# Editing a nanobody against a bacterial Nudix hydrolase domain-containing protein

Target sequence: MFTVIVKGLIVKDKKALTLKRHENQAYGAGFWELVGGKIQEGESLEEGLIREICEETGLRTTLTRLLYATTNYSSTLGSVIILVYLCQPESMAVSLSHEHMDYRWATLSQLRELIAPGIQEDLDRYGALDIDELKIP

Starting nanobody, numbered sequentially rather than by an antibody scheme: QVQLQESGGGLVQPGGSLRLSCAASGSIPSSNVRGWYRQAPGKQRELVAAIGRRGRTMYADSVKGRFTISRDNAKNTVYLQMNSLKPEDTAVYYCTAGIDHDTDGYWGQGTQVTVSS

This is the structural model for those sequences.
């Protein structure tokens, strides 16, 4: 059985949103990641991601396109499919939920420095950061 | 199923070095991230270093330039080379596998590192 996780690369003004997981989390504590989570039964991928973004950041967003999909493995969830969408927010005013302890609107170079290494390897593998929305002329 | 076993901890003087090893038994998915966390008494557990399947590394600011994480995929082992050790590095060090996109993963039992005169 596969668990489906949707994530958003939210970009505005040539910066991408990254969130720092709260240190009280069992695994992944202290890592910087992309916003998102598990879809719920009956949701589309897009509905689930819009809901997760709003719940975790307070942002209203439009999904622009799917950047990539990949597989991973979790000791508790088993096999996982992860889908990453490019997203466009209406504003940059973030209101974090309890699950995260910090956030940053990061330039491309800041994101590459902060983001968790597995996520960074996937972003590189799929060329997900090679997009006009993040390029500086 | 998957078991992680740390080794290499011990007592060392300030300025000294230790190399921690973490051997994994069983099949660990090749997509897993390996990491080291540490926890001192009365403090929250903190991320020390992580390394992705393809070698991308990350370090806590408190250890940058002093600690180096590496992995040997043929031996299914990760290492933490700890140089220029300080008393504040005293903690139980845990290795981990499978941390990036979930709230759970595999944890070792921990190995004590004590930096004291």
């Amino acid at each position: 059985m596969f668990t489906v996780i949707v994530k958003g690369l939210i970009v505005k003004d040539k910066k991408a949103l990254t969130l720092k997981r709260h240190e009280n989390q069992a695994y992944g504590a202290g890592f910087w990641e992309l916003v998102g989570g598990k879809i719920q039964e009956g949701e589309s991928l897009e509905e689930g991601l819009i809901r997760e973004i709003c719940e975790e950041t307070g942002l209203r967003t439009t999904l622009t396109r799917l950047l990539y999909a990949t597989t991973n493995y979790s000791s508790t969830l088993g096999s996982v499919i992860i889908l990453v969408y490019l997203c466009q927010p209406e504003s940059m005013a973030v209101s974090l939920s309890h699950e995260h302890m910090d956030y940053r609107w990061a330039t491309l170079s800041q994101l590459r420095e902060l983001i968790a290494p597995g996520i960074q390897e996937d972003l590189d593998r799929y060329g997900a950061l090679d997009i006009d929305e993040l390029k500086i002329p | 199923q998957v078991q992680l076993q740390e080794s290499g901890g011990g007592l060392v003087q300030p300025g000294g070095s230790l190399r921690l090893s973490c051997a994994a038994s069983g099949s660990i998915p090749s997509s897993n991230v390996r990491g080291w966390y540490r926890q001192a008494p009365g403090k929250q557990r903190e991320l020390v270093a992580a390394i992705g399947r393809r070698g991308r590394t990350m370090y806590a600011d408190s250890v940058k330039g002093r600690f180096t994480i590496s992995r040997d995929n043929a031996k299914n082992t990760v290492y933490l080379q700890m140089n220029s050790l300080k008393p504040e590095d005293t903690a139980v060090y845990y290795c981990t596998a499978g941390i990036d996109h979930d709230t759970d993963g595999y944890w070792g039992q921990g190995t004590q590192v004590t930096v004291s005169s």

All structures and binding outcomes here are computed, not measured.

## CDR2 and its neighbouring loops

Design 1 changes arginine 56 to serine. Arg56 lies against the target's Pro117, Gln120 and Glu121 and hydrogen-bonds to its Arg112 backbone. Does this improve, impair or maintain binding?

Prediction: It likely improves binding, and becomes the running best. Ser56 keeps a backbone hydrogen bond to target Glu121 and adds one from its side chain. A short hydroxyl donor seems to suit this carboxylate.

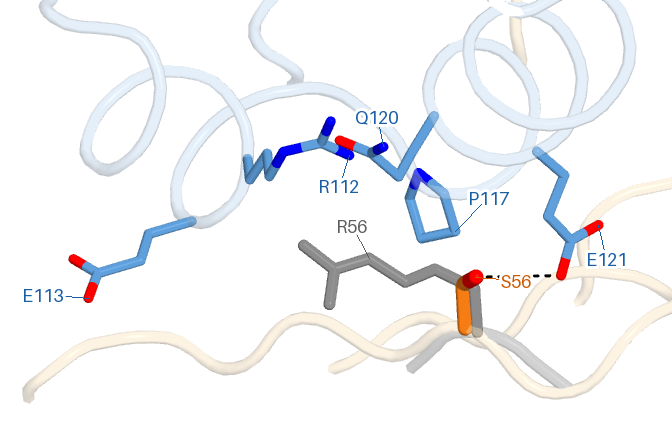
Arginine 56 (gray) to serine (orange), with target residues including Arg112, Pro117 and Glu121 in blue. Dashes in these pictures mark polar contacts in a single prediction; some don't hold up in repeat predictions, and the text doesn't count them.

Design 2 changes serine 31 to isoleucine in CDR1 and isoleucine 99 to valine in CDR3. Ser31 grazes target Asn72, while Ile99 rests on target Phe31. How does binding shift, if at all?

Prediction: It hardly shifts, so neither edit is kept. Ile31 finds no steady partner and Val99 only brushes target Asn72 and Tyr73, though binder Ser30 gains a possibly compensating contact with that tyrosine.

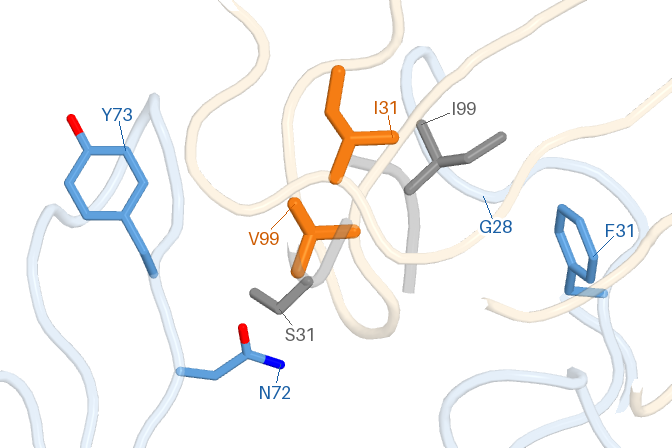
Serine 31 to isoleucine and isoleucine 99 to valine, with target Phe31, Asn72 and Tyr73.

Design 3 changes glycine 52, which skims target Pro117 and Glu121, to serine. Does it outperform the running best?

Prediction: No, it underperforms by a wide margin. Ser52 hydrogen-bonds to target Glu121, but binder Arg53 and Gly55 lose their backbone bonds to it. The hydroxyl may compete with the loop's existing grip.

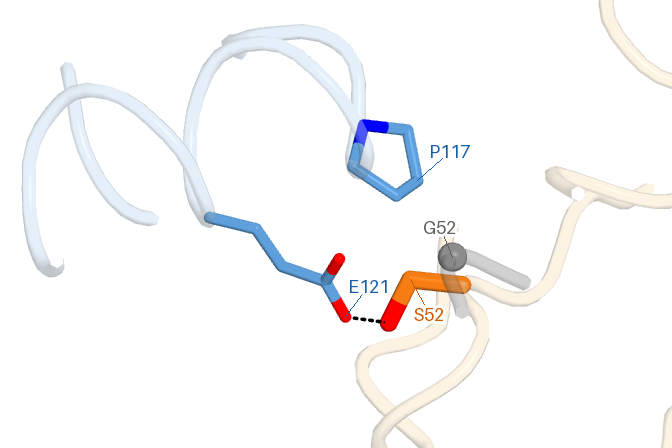
Glycine 52 to serine, with target Pro117 and Glu121.

Design 4 changes isoleucine 51, in marginal contact with target Pro117, to aspartate. Is binding improved, impaired or maintained?

Prediction: It is likely impaired severely. Asp51 has no steady target contact, but so small a loss explains little. The charge may instead disturb hydrophobic packing that supports CDR2.

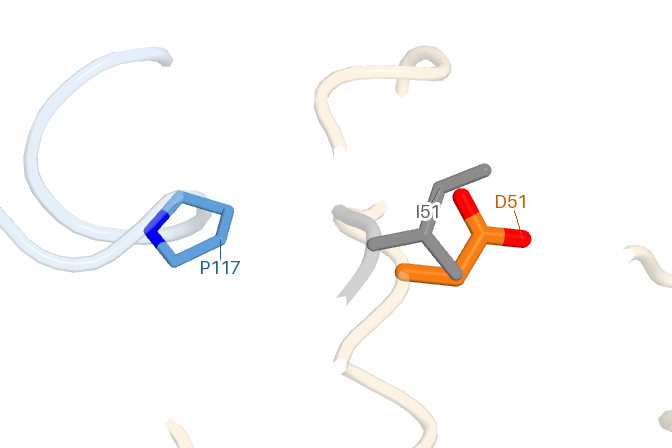
Isoleucine 51 to aspartate, with target Pro117.

Design 5 changes glycine 52, just within reach of target Pro117 and Glu121, to leucine. Which way does binding move, if either?

Prediction: It stays about level, and the edit is not kept. Leu52 presses on both residues and the nanobody repositions. Its framework gains packing on target Phe31 and Pro117 but loses hydrogen bonds to target Ala29 and Gln25. These changes may cancel, and size alone cannot explain the serine result.

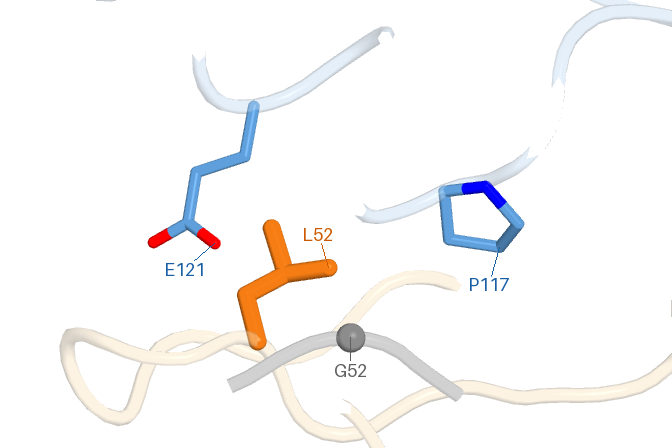
Glycine 52 to leucine, with target Pro117 and Glu121.

## CDR3 and CDR1

Design 6 changes histidine 101, which sits against target Ile82 and Ile119, to threonine. Does it bind better than the running best?

Prediction: Yes, it outperforms, and Thr101 is carried forward with Ser56. It contacts target Arg21, Phe31, Glu33 and Ile119, although hydrogen bonds to target Gln25 and Thr76 disappear elsewhere. A compact side chain with both methyl and hydroxyl groups may fit this mixed surface better.

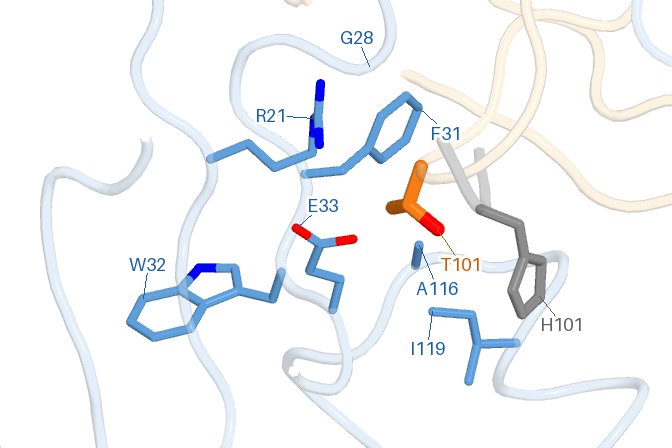
Histidine 101 to threonine, with target Arg21, Phe31, Glu33 and Ile119.

Design 7 changes aspartate 104 to tyrosine. Asp104 touches target Tyr27 and Thr76, and its backbone hydrogen-bonds to target Ser74 and Ser75. Would you expect stronger, weaker or similar binding?

Prediction: Likely weaker. Tyr104 lies against target Ala26 and Tyr27 without either hydrogen bond, suggesting that the ring draws the loop away from the serines.

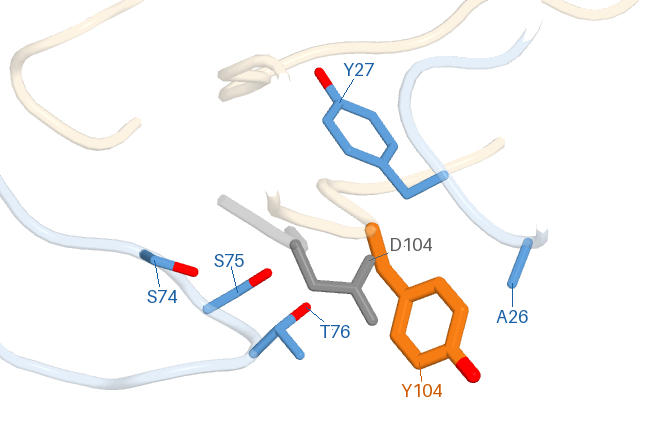
Aspartate 104 to tyrosine, with target Ala26, Tyr27, Ser74, Ser75 and Thr76.

Design 8 changes proline 29, which leans on target Tyr73, to methionine. Does binding shift?

Prediction: Not appreciably, so proline stays. Met29 meets the same ring, which seems to accept either nonpolar partner.

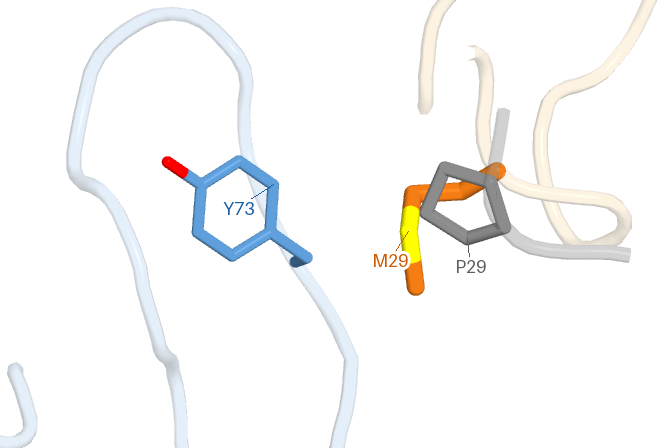
Proline 29 to methionine, with target Tyr73.

Design 9 changes aspartate 104 to leucine, again replacing a partner of target Tyr27, Ser74, Ser75 and Thr76. Does it beat the running best?

Prediction: No, it underperforms. Leu104 only grazes target Ala26, and a new salt bridge from binder Lys64 to target Glu113 does not make up the difference. As with tyrosine, the lost backbone bonds are a plausible cause.

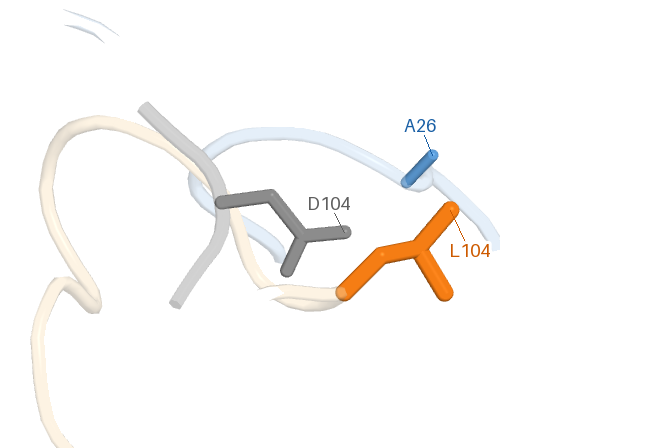
Aspartate 104 to leucine near target Ala26, with the old binder overlaid on the new pose.

## Across CDR2 and CDR3

Design 10 changes isoleucine 51, which scarcely reaches target Pro117, to methionine. Does this help, harm or preserve binding?

Prediction: It likely harms binding. Met51 makes the same faint contact, while CDR3 gains a backbone bond to target Gly28 and loses Tyr106's packing on target Ser75. The contacts give no clear explanation, but isoleucine's branched shape may support the nanobody internally.

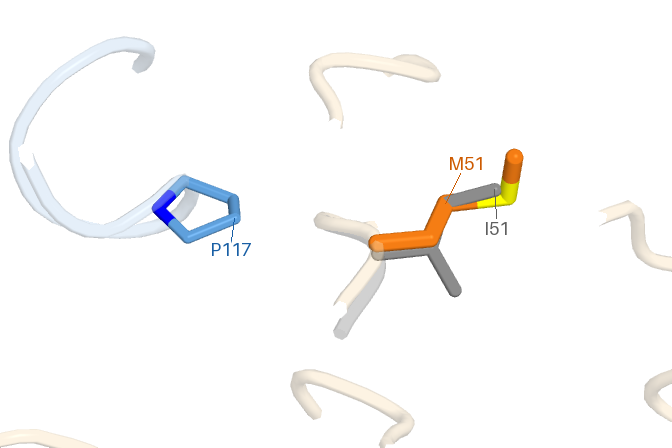
Isoleucine 51 to methionine, with target Pro117.

Design 11 changes methionine 58 to isoleucine and isoleucine 99 to asparagine. Met58 rests on target Phe31 and Pro117, while Ile99 now only skims target Tyr27, Gly28 and Phe31. How does binding respond?

Prediction: It shifts upward, and both edits join the running best. Ile58 keeps methionine's partners, while Asn99 meets target Asn72 and hydrogen-bonds to the backbone of target Tyr73. Binder Val33, Thr101 and Thr103 also gain contacts as Pro29 loses its own. New polar bonding may help, but neither edit can be credited alone.

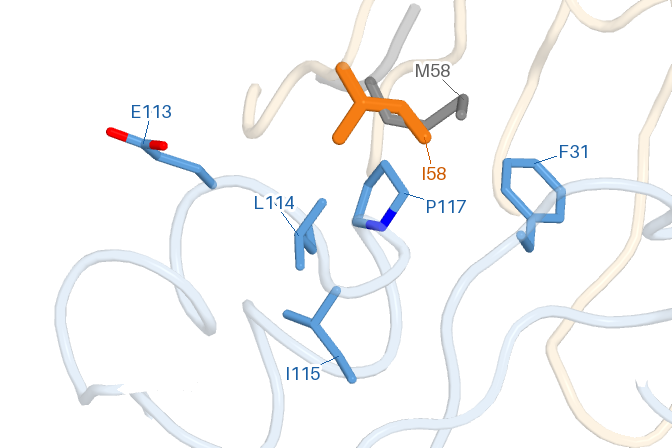
Methionine 58 to isoleucine, with target Phe31 and Pro117.

Design 12 changes arginine 54 to leucine. Arg54 holds target Glu121 through packing and a backbone hydrogen bond, but lies near the like charge of target Arg125. Does this design surpass the running best?

Prediction: No, they perform alike, and arginine stays. Leu54 removes the possible repulsion and keeps both interactions with the glutamate, so charge here appears to matter little.

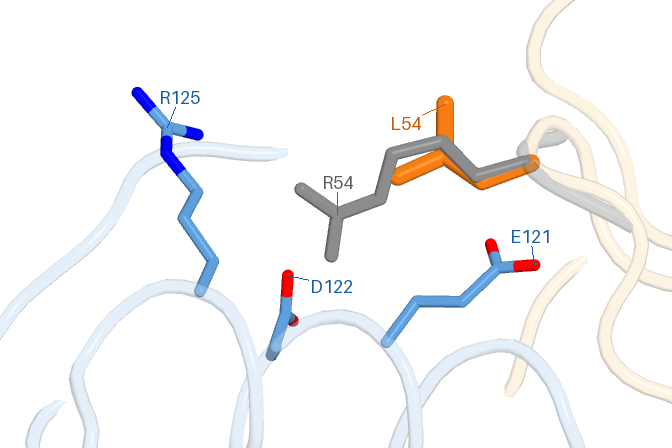
Arginine 54 to leucine, with target Glu121, Asp122 and Arg125.

Design 13 changes alanine 50 to leucine and threonine 96 to isoleucine. Ala50 touches target Phe31 and Pro117, and Thr96 touches target Tyr27. Will the pair improve, impair or maintain binding?

Prediction: It likely impairs binding. Both positions keep their partners and Ile96 adds target Phe31, but binder Ile58 loses that ring. CDR3 gains hydrogen bonds yet loses the salt bridge from its Asp100 to target Lys7. Extra bulk from either edit may displace neighbours.

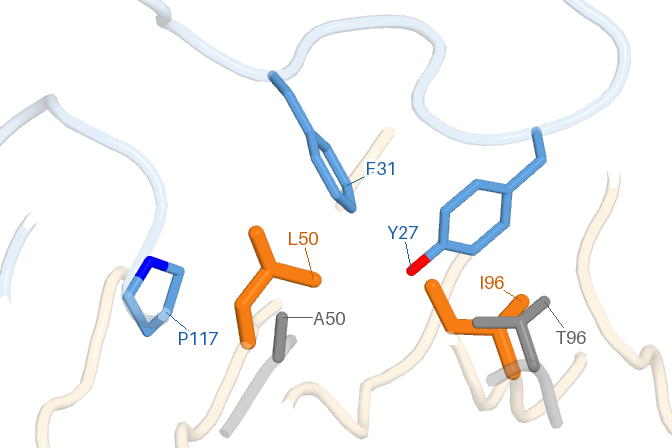
Alanine 50 to leucine and threonine 96 to isoleucine, with target Tyr27, Phe31 and Pro117.

Design 14 changes isoleucine 51 to valine and aspartate 100 to serine. Ile51 brushes target Pro117, while Asp100 pairs with target Lys7 and touches target Ile119. Does binding rise, fall or hold?

Prediction: It roughly holds, and neither edit is kept. Val51 preserves the branching and the light contact. Ser100 still touches target Ile119, and its backbone bond to target Arg21 may offset the lost salt bridge and some lost CDR3 packing.

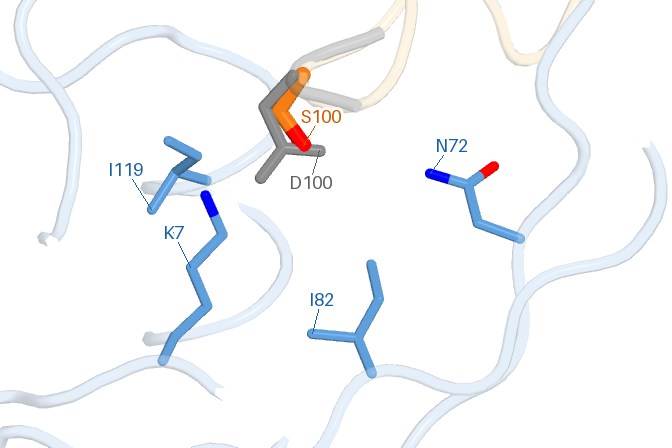
Aspartate 100 to serine, with target Lys7, Asn72, Ile82 and Ile119.

Design 15 changes glycine 105, in light contact with target Tyr27 and Ser75, to tyrosine. Does it outperform the running best?

Prediction: No, it underperforms. Tyr105 settles against target Tyr27, but binder Thr96, Asn99 and Asp100 lose contacts with target Tyr27, Asn72 and Lys7, respectively. Accommodating the ring probably rearranges CDR3.

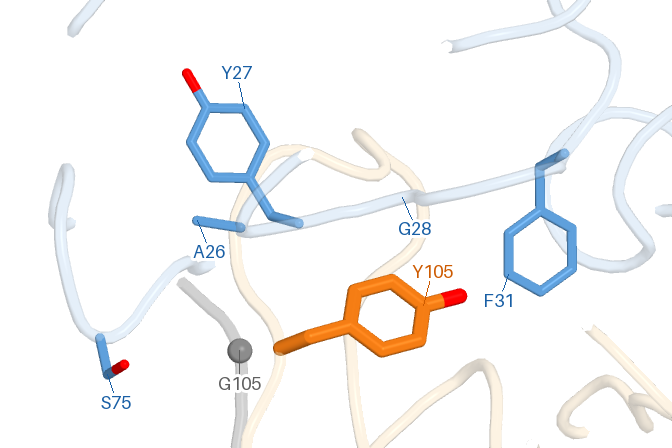
Glycine 105 to tyrosine, with target Tyr27, Phe31 and Ser75.

## The whole interface

Design 11 is the overall best, with far better predicted binding than the start. It carries arginine 56 to serine, methionine 58 to isoleucine, isoleucine 99 to asparagine and histidine 101 to threonine.

Final sequence: QVQLQESGGGLVQPGGSLRLSCAASGSIPSSNVRGWYRQAPGKQRELVAAIGRRGSTIYADSVKGRFTISRDNAKNTVYLQMNSLKPEDTAVYYCTAGNDTDTDGYWGQGTQVTVSS

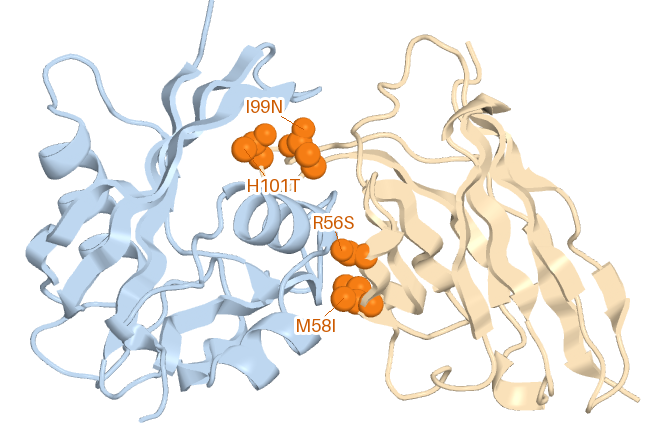
The final complex, with the target pale blue, the binder pale orange and the changed side chains as orange spheres.

The predictions favor a CDR2 whose backbone at positions 53 to 56 grips target Glu121, aided by a small hydroxyl side chain at 56. Nonpolar binder residues Leu47, Ala50 and Ile58 cover the target's Phe31 and Pro117 patch. In CDR3 they favor compact polar residues: Asn99 beside target Asn72 and Tyr73, aspartate or perhaps serine at 100, threonine at 101, and Asp102 and Thr103 bonding to target Ser74 through Thr76.

They disfavor serine at binder position 52, aspartate or methionine in place of the branched hydrophobe at 51, bulky replacements at 104 or 105, and enlarging 50 and 96 together. In these models, a new contact seldom pays when it costs the loops their existing polar bonds.